# Designing a minibinder against YtkD

Target, the putative 8-oxo-dGTP diphosphatase YtkD from Bacteroidota: MVTVELIPEGIRPLNISYVVIAARYKGGWLFVKHRRRGGWEMPAGHPGPGENTVEAAVRELMEETGAVSFIMEPVAFYSVDTGTGKQYGRLFFADVELTGPHSDTDEVEEVRIYRRLPRKLSLREVMSFLYRVAKRHAM

Starting minibinder, 65 residues: SRPATLARLMENERDELGIVRMKFYMDEHGNVHGVATDKHGYVRMKAVITPALVITVRINKRPPQ

In silico complex, binder last:
């Protein structure tokens, strides 16, 4: 049971556990397949020690997809409540012009372009919600 | 990575400069460029980091009237 909500504009949660990047490329959206979860998801990761969320979003996008030329915009903060605790994330939009080899080969098995949400989607409730928010932002 | 380094620098200026968008690219000499713009489309900050990790930053604190 997972609840995902946008945080109202102007409120910044103190501890951000996740960054997620809805990355547009060649008329579609970049999705990554992680070795362990078996489904597709938008590029995402955790900020490292001392790393702000924008720094983390740029790093994760590059590492997971190989993006090398792109625009990055913050979209929204959000919460995820799994019943065992509430965690906070930040959604970004990226408009990618050019990619090269991605470097996160240990966790990322494959990168693919989808024009719509993949059928085999990991973290479906979270990813489908964030995808819709990002598409609205990009219009 | 070098784009992430520039992103950190530009994010530190976000509230003062009203930054809403950042662009990153590499030029033909291997320098990474970051360009930060406000909601009106004005460039408020430019940064460049070389392969030798030398950073140059330009900030425009006065938007056009």
């Amino acid at each position: 049971m997972v609840t995902v909500e946008l945080i109202p504009e102007g409120i910044r949660p103190l501890n951000i556990s996740y960054v997620v990047i809805a990355a547009r490329y060649k008329g579609g959206w970049l999705f990554v397949k992680h070795r362990r979860r078996g489904g597709w998801e938008m590029p995402a990761g955790h900020p490292g020690p001392g790393e702000n969320t924008v720094e983390a979003a740029v790093r994760e996008l590059m590492e997971e997809t190989g993006a090398v030329s792109f625009i990055m915009e913050p979209v929204a903060f959000y919460s995820v409540d799994t019943g065992t605790g509430k965690q906070y994330g930040r959604l970004f939009f990226a408009d990618v012009e050019l990619t090269g080899p991605h470097s996160d080969t240990d966790e990322v098995e494959e990168v693919r372009i989808y024009r719509r949400l993949p059928r085999k989607l990991s973290l479906r409730e979270v990813m489908s919600f964030l995808y819709r928010v990002a598409k609205r932002h990009a219009m | 990575s070098r784009p992430a380094t520039l992103a950190r620098l530009m994010e530190n200026e976000r509230d003062e400069l009203g930054i809403v968008r950042m662009k990153f690219y590499m030029d033909e000499h291997g320098n990474v460029h970051g360009v930060a713009t406000d909601k009106h489309g004005y460039v408020r900050m430019k940064a460049v980091i070389t392969p030798a990790l030398v950073i140059t930053v330009r900030i425009n604190k006065r938007p056009p009237q």

All structures and binding outcomes here are computed predictions, and none comes from an experiment.

The site on YtkD consists of a helix, a neighbouring strand and nearby loops. The binder's first helix lies along the target helix, with Pro3 against target Met62 and Ala7 against target Val58. Binder Arg8 forms a salt bridge with target Glu55, while binder Glu11 pairs with target Arg12 and Arg90.

The binder's first strand runs beside the target strand, where binder Met22 and Phe24 make backbone hydrogen bonds with target Met72 and Phe70, respectively. Binder Arg21 adds a salt bridge to target Glu73. Each variant is built on the running best and compared with it, beginning with the starting design.

## Arg14→Gly

Arg14→Gly is worth a look, because it improves predicted binding to the target. In the binder's first helix, Arg14 rests against target Pro74 but also brings its positive charge near target Arg90. Glycine makes no lasting contact with the target. Relief of charge repulsion plausibly outweighs both the lost packing and glycine's usual cost to a helix. This variant becomes the running best.

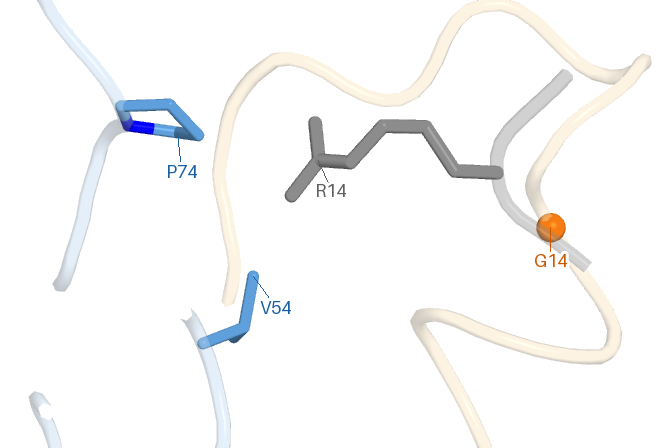
Arg14→Gly beside target Val54 and Pro74, with the old side chain in gray, the new residue in orange and target residues in blue. The close-ups each come from a single predicted structure, whose polar contacts are dashed; the text follows the consensus of the predictions, so the two can differ.

## Tyr25→Trp

The Tyr25→Trp variant, modelled in complex with the target, is seemingly no different as a binder. Tyr25, on the binder's first strand, only grazes target Val68 and Ser69, and the larger tryptophan ring does the same. A salt bridge appears elsewhere, between binder Asp15 and target Arg12, without evident benefit. The running best keeps Tyr25.

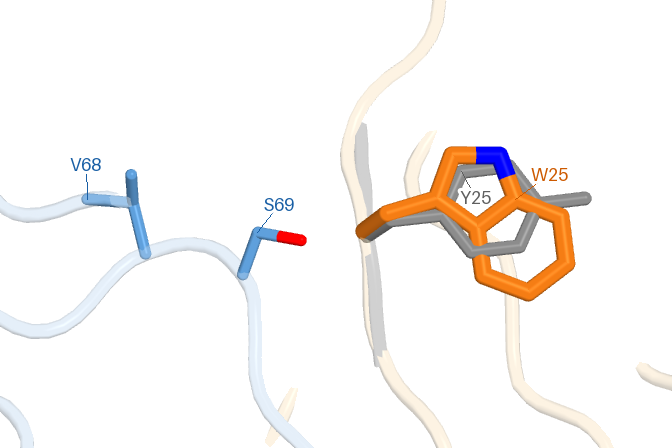
Tyr25→Trp with target Val68 and Ser69.

## Pro3→Gln + Lys23→Glu + Ala52→Asp

Our calculations indicate that Pro3→Gln + Lys23→Glu + Ala52→Asp disfavors complex formation. In the binder helix, Gln3 keeps the contact with target Met62 and adds a hydrogen bond to the backbone of target Val68. On the strand, Glu23 leans on target Ile71 as lysine does. Binder loop position 52 has no stable target contact in either form.

Elsewhere, binder Ser1, Asp15 and Met22 gain contacts with target Met62, Arg12 and Pro74, respectively, so the contacts do not explain the decline. The added negative charge may play a part, but no single change can be blamed. None is carried forward.

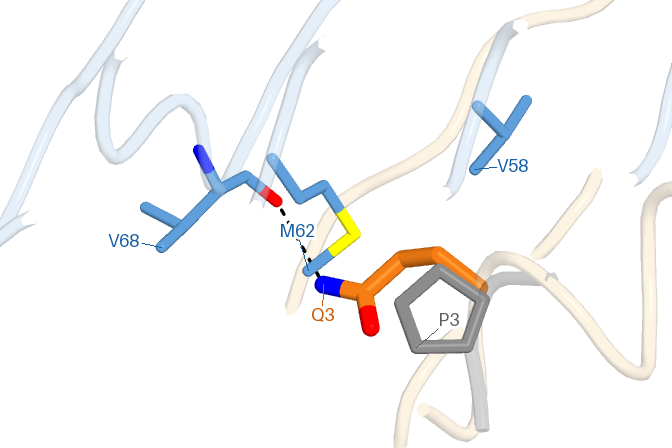
Pro3→Gln with target Val58, Met62 and Val68.

## Pro3→Leu

Predicted consequence of Pro3→Leu: roughly preserved binding. Near the start of the binder helix, leucine sits against target Met62 just as proline does, so one nonpolar side chain seems to stand in for another. Binder Asp15 again pairs with target Arg12, and binder Met22 reaches target Pro74, with no clear advantage. The running best is unchanged.

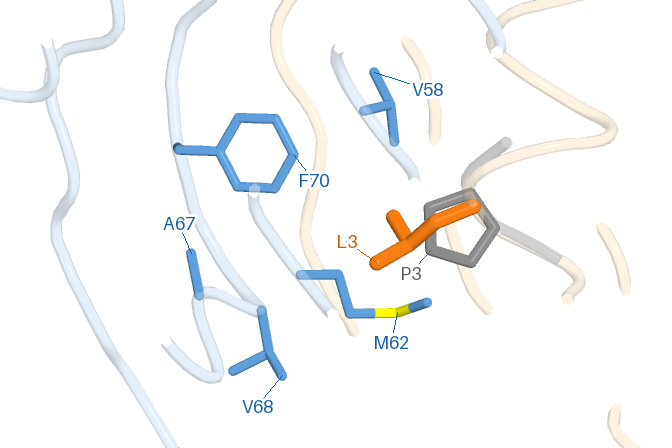
Pro3→Leu with target Val58, Met62, Ala67, Val68 and Phe70.

## Ser1→Asn + Met26→Glu

Predicted binding after Ser1→Asn + Met26→Glu is stronger. At the binder's N-terminus, Ser1 brushes target Met62, and Asn1 extends this faint contact to target Val58 and Arg59. Binder strand position 26 makes no persistent target contact as either methionine or glutamate.

The firmer gains lie elsewhere: binder Ala4 settles against target Glu55 and Val58, and binder Asp15 pairs with target Arg12. The helix may be seated more closely, though that salt bridge also appears in variants that bring no improvement. The effects of the changes cannot be separated, and both enter the running best.

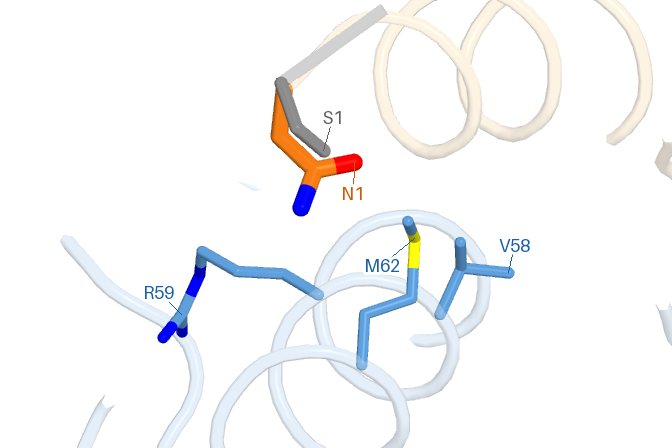
Ser1→Asn with target Val58, Arg59 and Met62.

## Ala4→Lys

The Ala4→Lys variant — drop; it is predicted to bind the target worse. Binder Ala4 fits its methyl group against Glu55, Val58 and Arg59 of the target helix. Lysine gains a salt bridge with target Glu51, but loses Val58 and puts a positive charge close to Arg59. Its bulk and that repulsion probably cost more than the new ion pair returns.

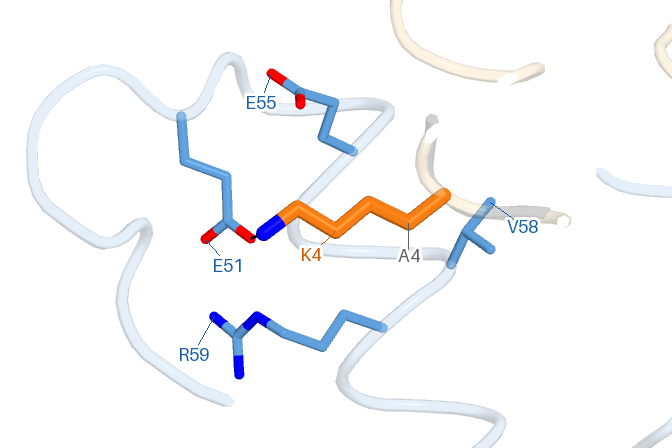
Ala4→Lys with target Glu51, Glu55, Val58 and Arg59.

## Phe24→Tyr

Phe24→Tyr deserves a look, because it impairs modelled binding. On the binder strand, tyrosine retains phenylalanine's packing against target Val58 and Phe70, along with the backbone hydrogen bond to Phe70. The losses are in the binder helix, where Ala4 leaves target Glu55 and Val58, and Glu11 loses its salt bridge to target Arg12. The added hydroxyl may be awkward in this nonpolar patch and shift the helix. Phe24 stays.

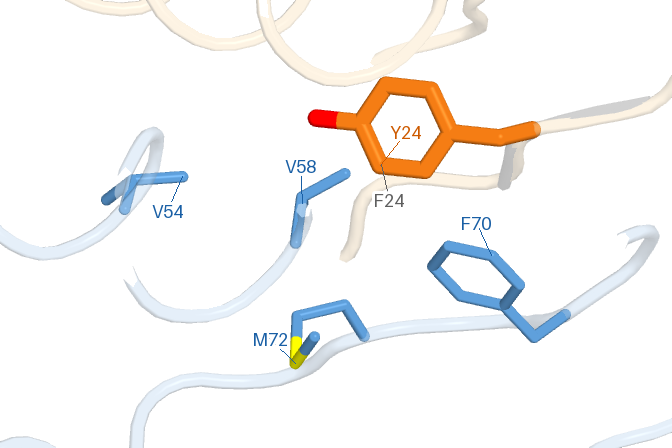
Phe24→Tyr with target Val54, Val58, Phe70 and Met72.

## Pro3→Met + Arg21→Tyr

The Pro3→Met + Arg21→Tyr variant, modelled with the target, is seemingly a much weaker binder. Binder Met3 reaches target Val68 and Phe70 as well as Met62. On the strand, Tyr21 still lies against target Ile71 and Glu73 but, being neutral, cannot keep arginine's salt bridge to Glu73. Binder Asn1 moves onto target Met62, while binder Ala4 loses target Glu55 and Val58.

The missing charge pair is a plausible cause, although Arg21→Tyr is not tested alone. Neither change is kept.

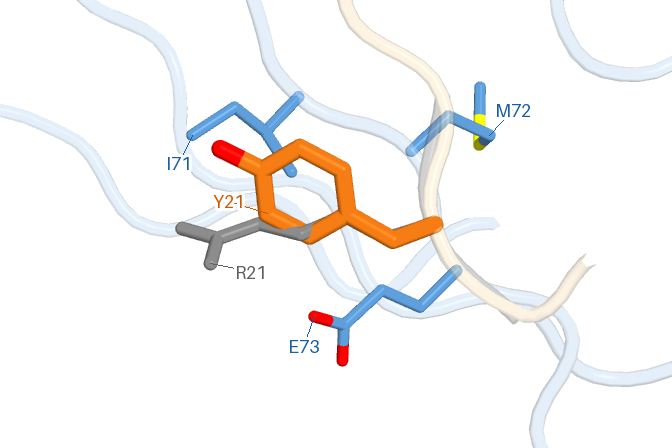
Arg21→Tyr with target Ile71, Met72 and Glu73.

## Glu11→Leu + Tyr25→Arg

Our calculations indicate that Glu11→Leu + Tyr25→Arg strongly disfavors complex formation. In the binder helix, Leu11 preserves contact with target Asn52 and Val54 but gives up the salt bridges to target Arg12 and Arg90. Binder Arg25 skims target Val68 and Ser69 much as tyrosine does, and binder Met22 loses target Pro74. Taking a carboxylate away from the target's arginines is the likelier explanation, though Arg25 may contribute. Both changes are set aside.

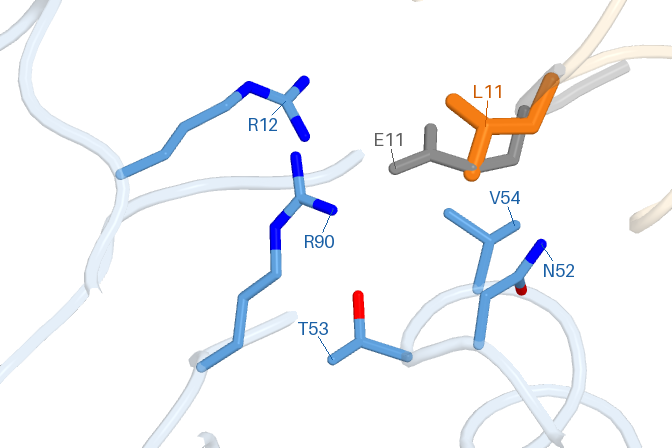
Glu11→Leu with target Arg12, Asn52, Thr53, Val54 and Arg90.

## Pro3→Gln + Lys23→Glu + Tyr25→Arg

Computed consequence of Pro3→Gln + Lys23→Glu + Tyr25→Arg: weakened binding. The binder sits differently on the target, and none of the new residues holds a steady contact. Binder position 3 loses target Met62, position 23 loses target Ile71, and position 25 no longer grazes target Val68 and Ser69. With the whole arrangement altered, the decline cannot be traced to one side chain. The running best stands.

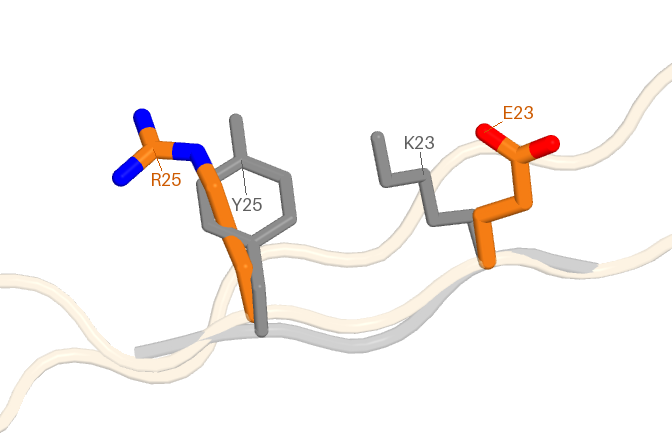
Lys23→Glu and Tyr25→Arg, with the previous binder superposed on the new placement and no target residue near enough to show.

## Asn12→Leu

Expected binding after Asn12→Leu is about the same. This binder helix position only brushes target Asn52, whether its side chain is polar or nonpolar. It appears too peripheral for leucine to bury useful surface, and the running best keeps Asn12.

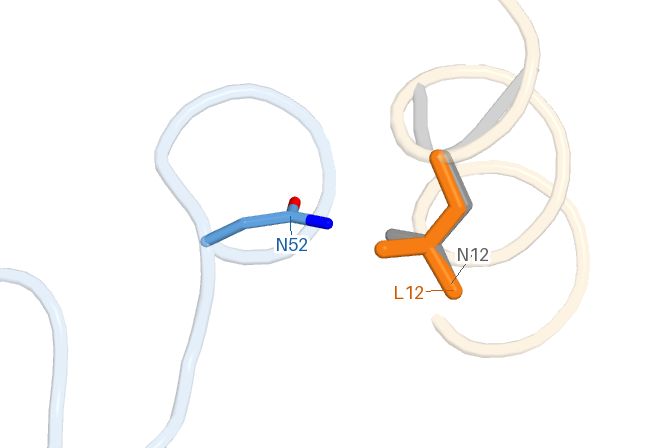
Asn12→Leu with target Asn52.

## Asn1→Met + Arg8→Gln + Glu11→Ala

The Asn1→Met + Arg8→Gln + Glu11→Ala variant — drop; its modelled binding is worse. Binder Met1 turns a glancing terminal contact into packing against target Arg59 and Met62. In the helix, Gln8 trades the salt bridge with target Glu55 for a hydrogen bond and loses arginine's hydrogen bond to the backbone of target Gly50. Binder Ala11 keeps only target Val54, losing Asn52, Arg12 and Arg90. Binder Ala4 also slips off target Glu55 and Val58.

Extra terminal packing apparently cannot replace the helix's charge pairs, though the share of each change is unknown.

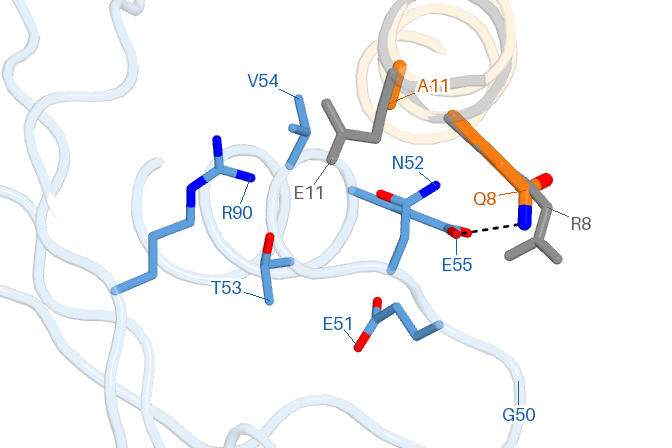
Arg8→Gln and Glu11→Ala with target residues including Gly50, Asn52, Val54, Glu55 and Arg90.

## Ala4→Tyr

Ala4→Tyr is worth noting, because it greatly impairs predicted binding. The ring touches target Glu55 and Arg59 but loses alanine's contact with target Val58. Lysine loses the same contact, and tyrosine is uncharged, which suggests that size is the shared problem where the binder and target helices meet. Ala4 stays.

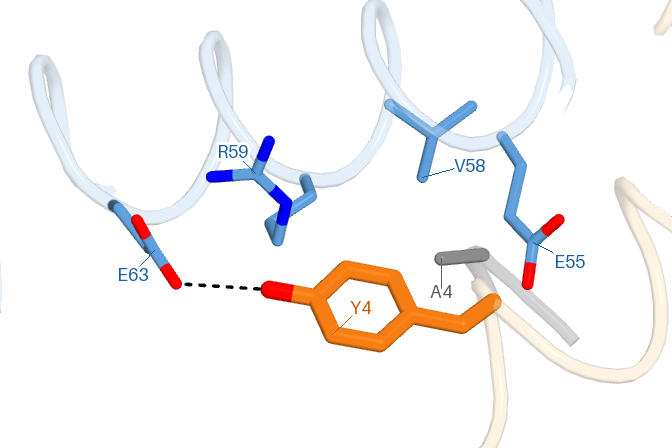
Ala4→Tyr with target Glu55, Val58, Arg59 and Glu63.

## Asn1→Met + Ala4→Glu + Met22→Leu

Modelled in complex with the target, the Asn1→Met + Ala4→Glu + Met22→Leu variant appears to be a far weaker binder. Binder Met1 loses even asparagine's light contacts, and binder Glu4 retains target Arg59 but not Glu55 or Val58. On the strand, Leu22 keeps the backbone hydrogen bond to target Met72 but loses methionine's packing against target Val54, Met72 and Pro74.

Shorter, branched leucine may lack the reach for this patch, and position 4 again carries something larger than alanine. Either could matter, and all three changes are discarded.

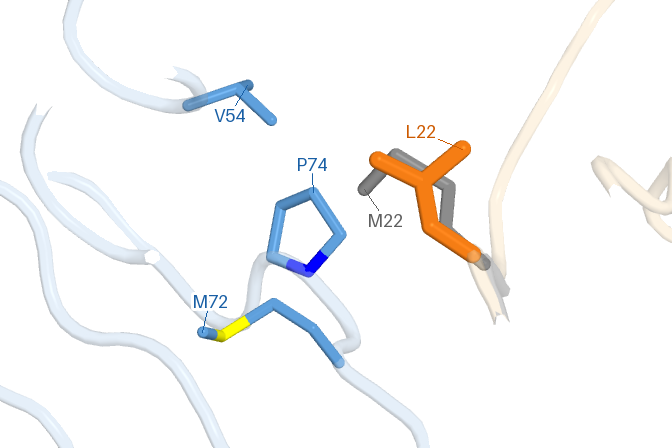
Met22→Leu with target Val54, Met72 and Pro74.

## Pro3→Tyr + Tyr25→Trp + His29→Asp

Our calculations indicate that Pro3→Tyr + Tyr25→Trp + His29→Asp favors complex formation. Where binder Pro3 meets only target Met62, Tyr3 spreads across Met62, Val68 and Phe70 and hydrogen-bonds to the Val68 backbone. Binder Trp25 now rests on target Ser69, while binder loop position 29 makes no stable contact before or after. Binder Ala4 loses its packing against target Glu55, Val58 and Arg59, so those contacts seem dispensable here.

Tyr3 is an appealing explanation, since it offers a ring for the nonpolar patch together with a polar group, and Tyr25→Trp alone is neutral in an earlier background. Still, no variant isolates it. All three changes join the running best.

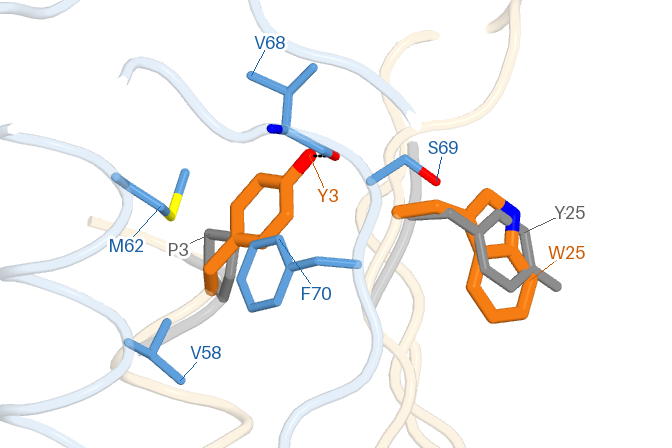
Pro3→Tyr and Tyr25→Trp with target Val58, Met62, Val68, Ser69 and Phe70.

## Arg21→Leu + Lys23→Met

Predicted consequence of Arg21→Leu + Lys23→Met: weakened binding. In the running best, both binder strand residues lie against target Ile71, and Arg21 pairs with target Glu73. With the nonpolar replacements, the binder adopts a different placement in which neither steadily touches the target. Positive charge here may help to position the strand. Neither change is carried forward.

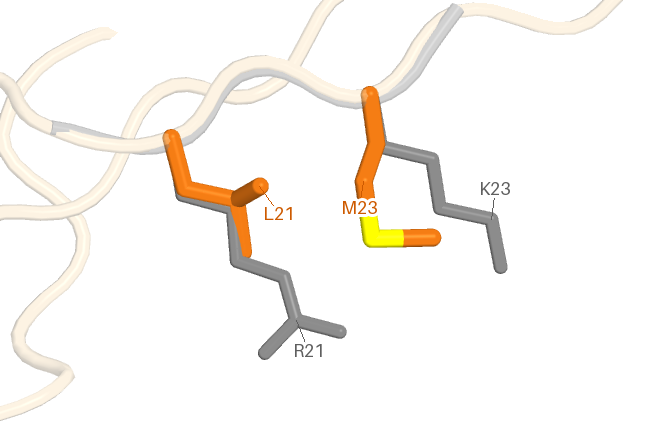
Arg21→Leu and Lys23→Met, with the previous binder overlaid on the new placement and no target residue close enough to show.

## The final design

The overall best design: NRYATLARLMENEGDELGIVRMKFWEDEDGNVHGVATDKHGYVRMKAVITPALVITVRINKRPPQ

It carries Ser1→Asn + Pro3→Tyr + Arg14→Gly + Tyr25→Trp + Met26→Glu + His29→Asp. Its predicted binding is far better than that of the starting design, and its interface is modelled with confidence.

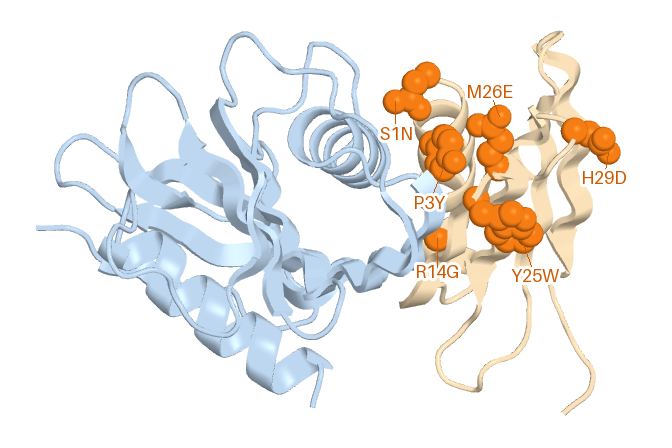
The final complex, with the target in pale blue, the binder in pale orange and the side chains that differ from the start as orange spheres.

## What YtkD wants from a binder

The predictions favor a binder strand paired with the backbone of target Phe70 and Met72, with nonpolar side chains covering the adjacent surface. Binder Met22 meets target Val54, Met72 and Pro74, binder Phe24 meets target Val58 and Phe70, and Ala7 of the binder helix meets target Val54 and Val58. The favored combination also places Tyr3 across target Met62, Val68 and Phe70, and Trp25 on target Ser69.

Around this core, they favor complementary charges: binder Arg8 for target Glu55, binder Glu11 for target Arg12 and Arg90, and binder Arg21 for target Glu73, with Lys23 alongside on target Ile71. The evidence for these comes from contacts and combined changes.

Single changes argue for keeping binder position 4 small, and for avoiding a ring hydroxyl at position 24 and an arginine at position 14, near target Arg90. Above all, the predictions favor preserving the existing charge pairs and nonpolar fit, since added contacts elsewhere repeatedly fail to make up for their loss.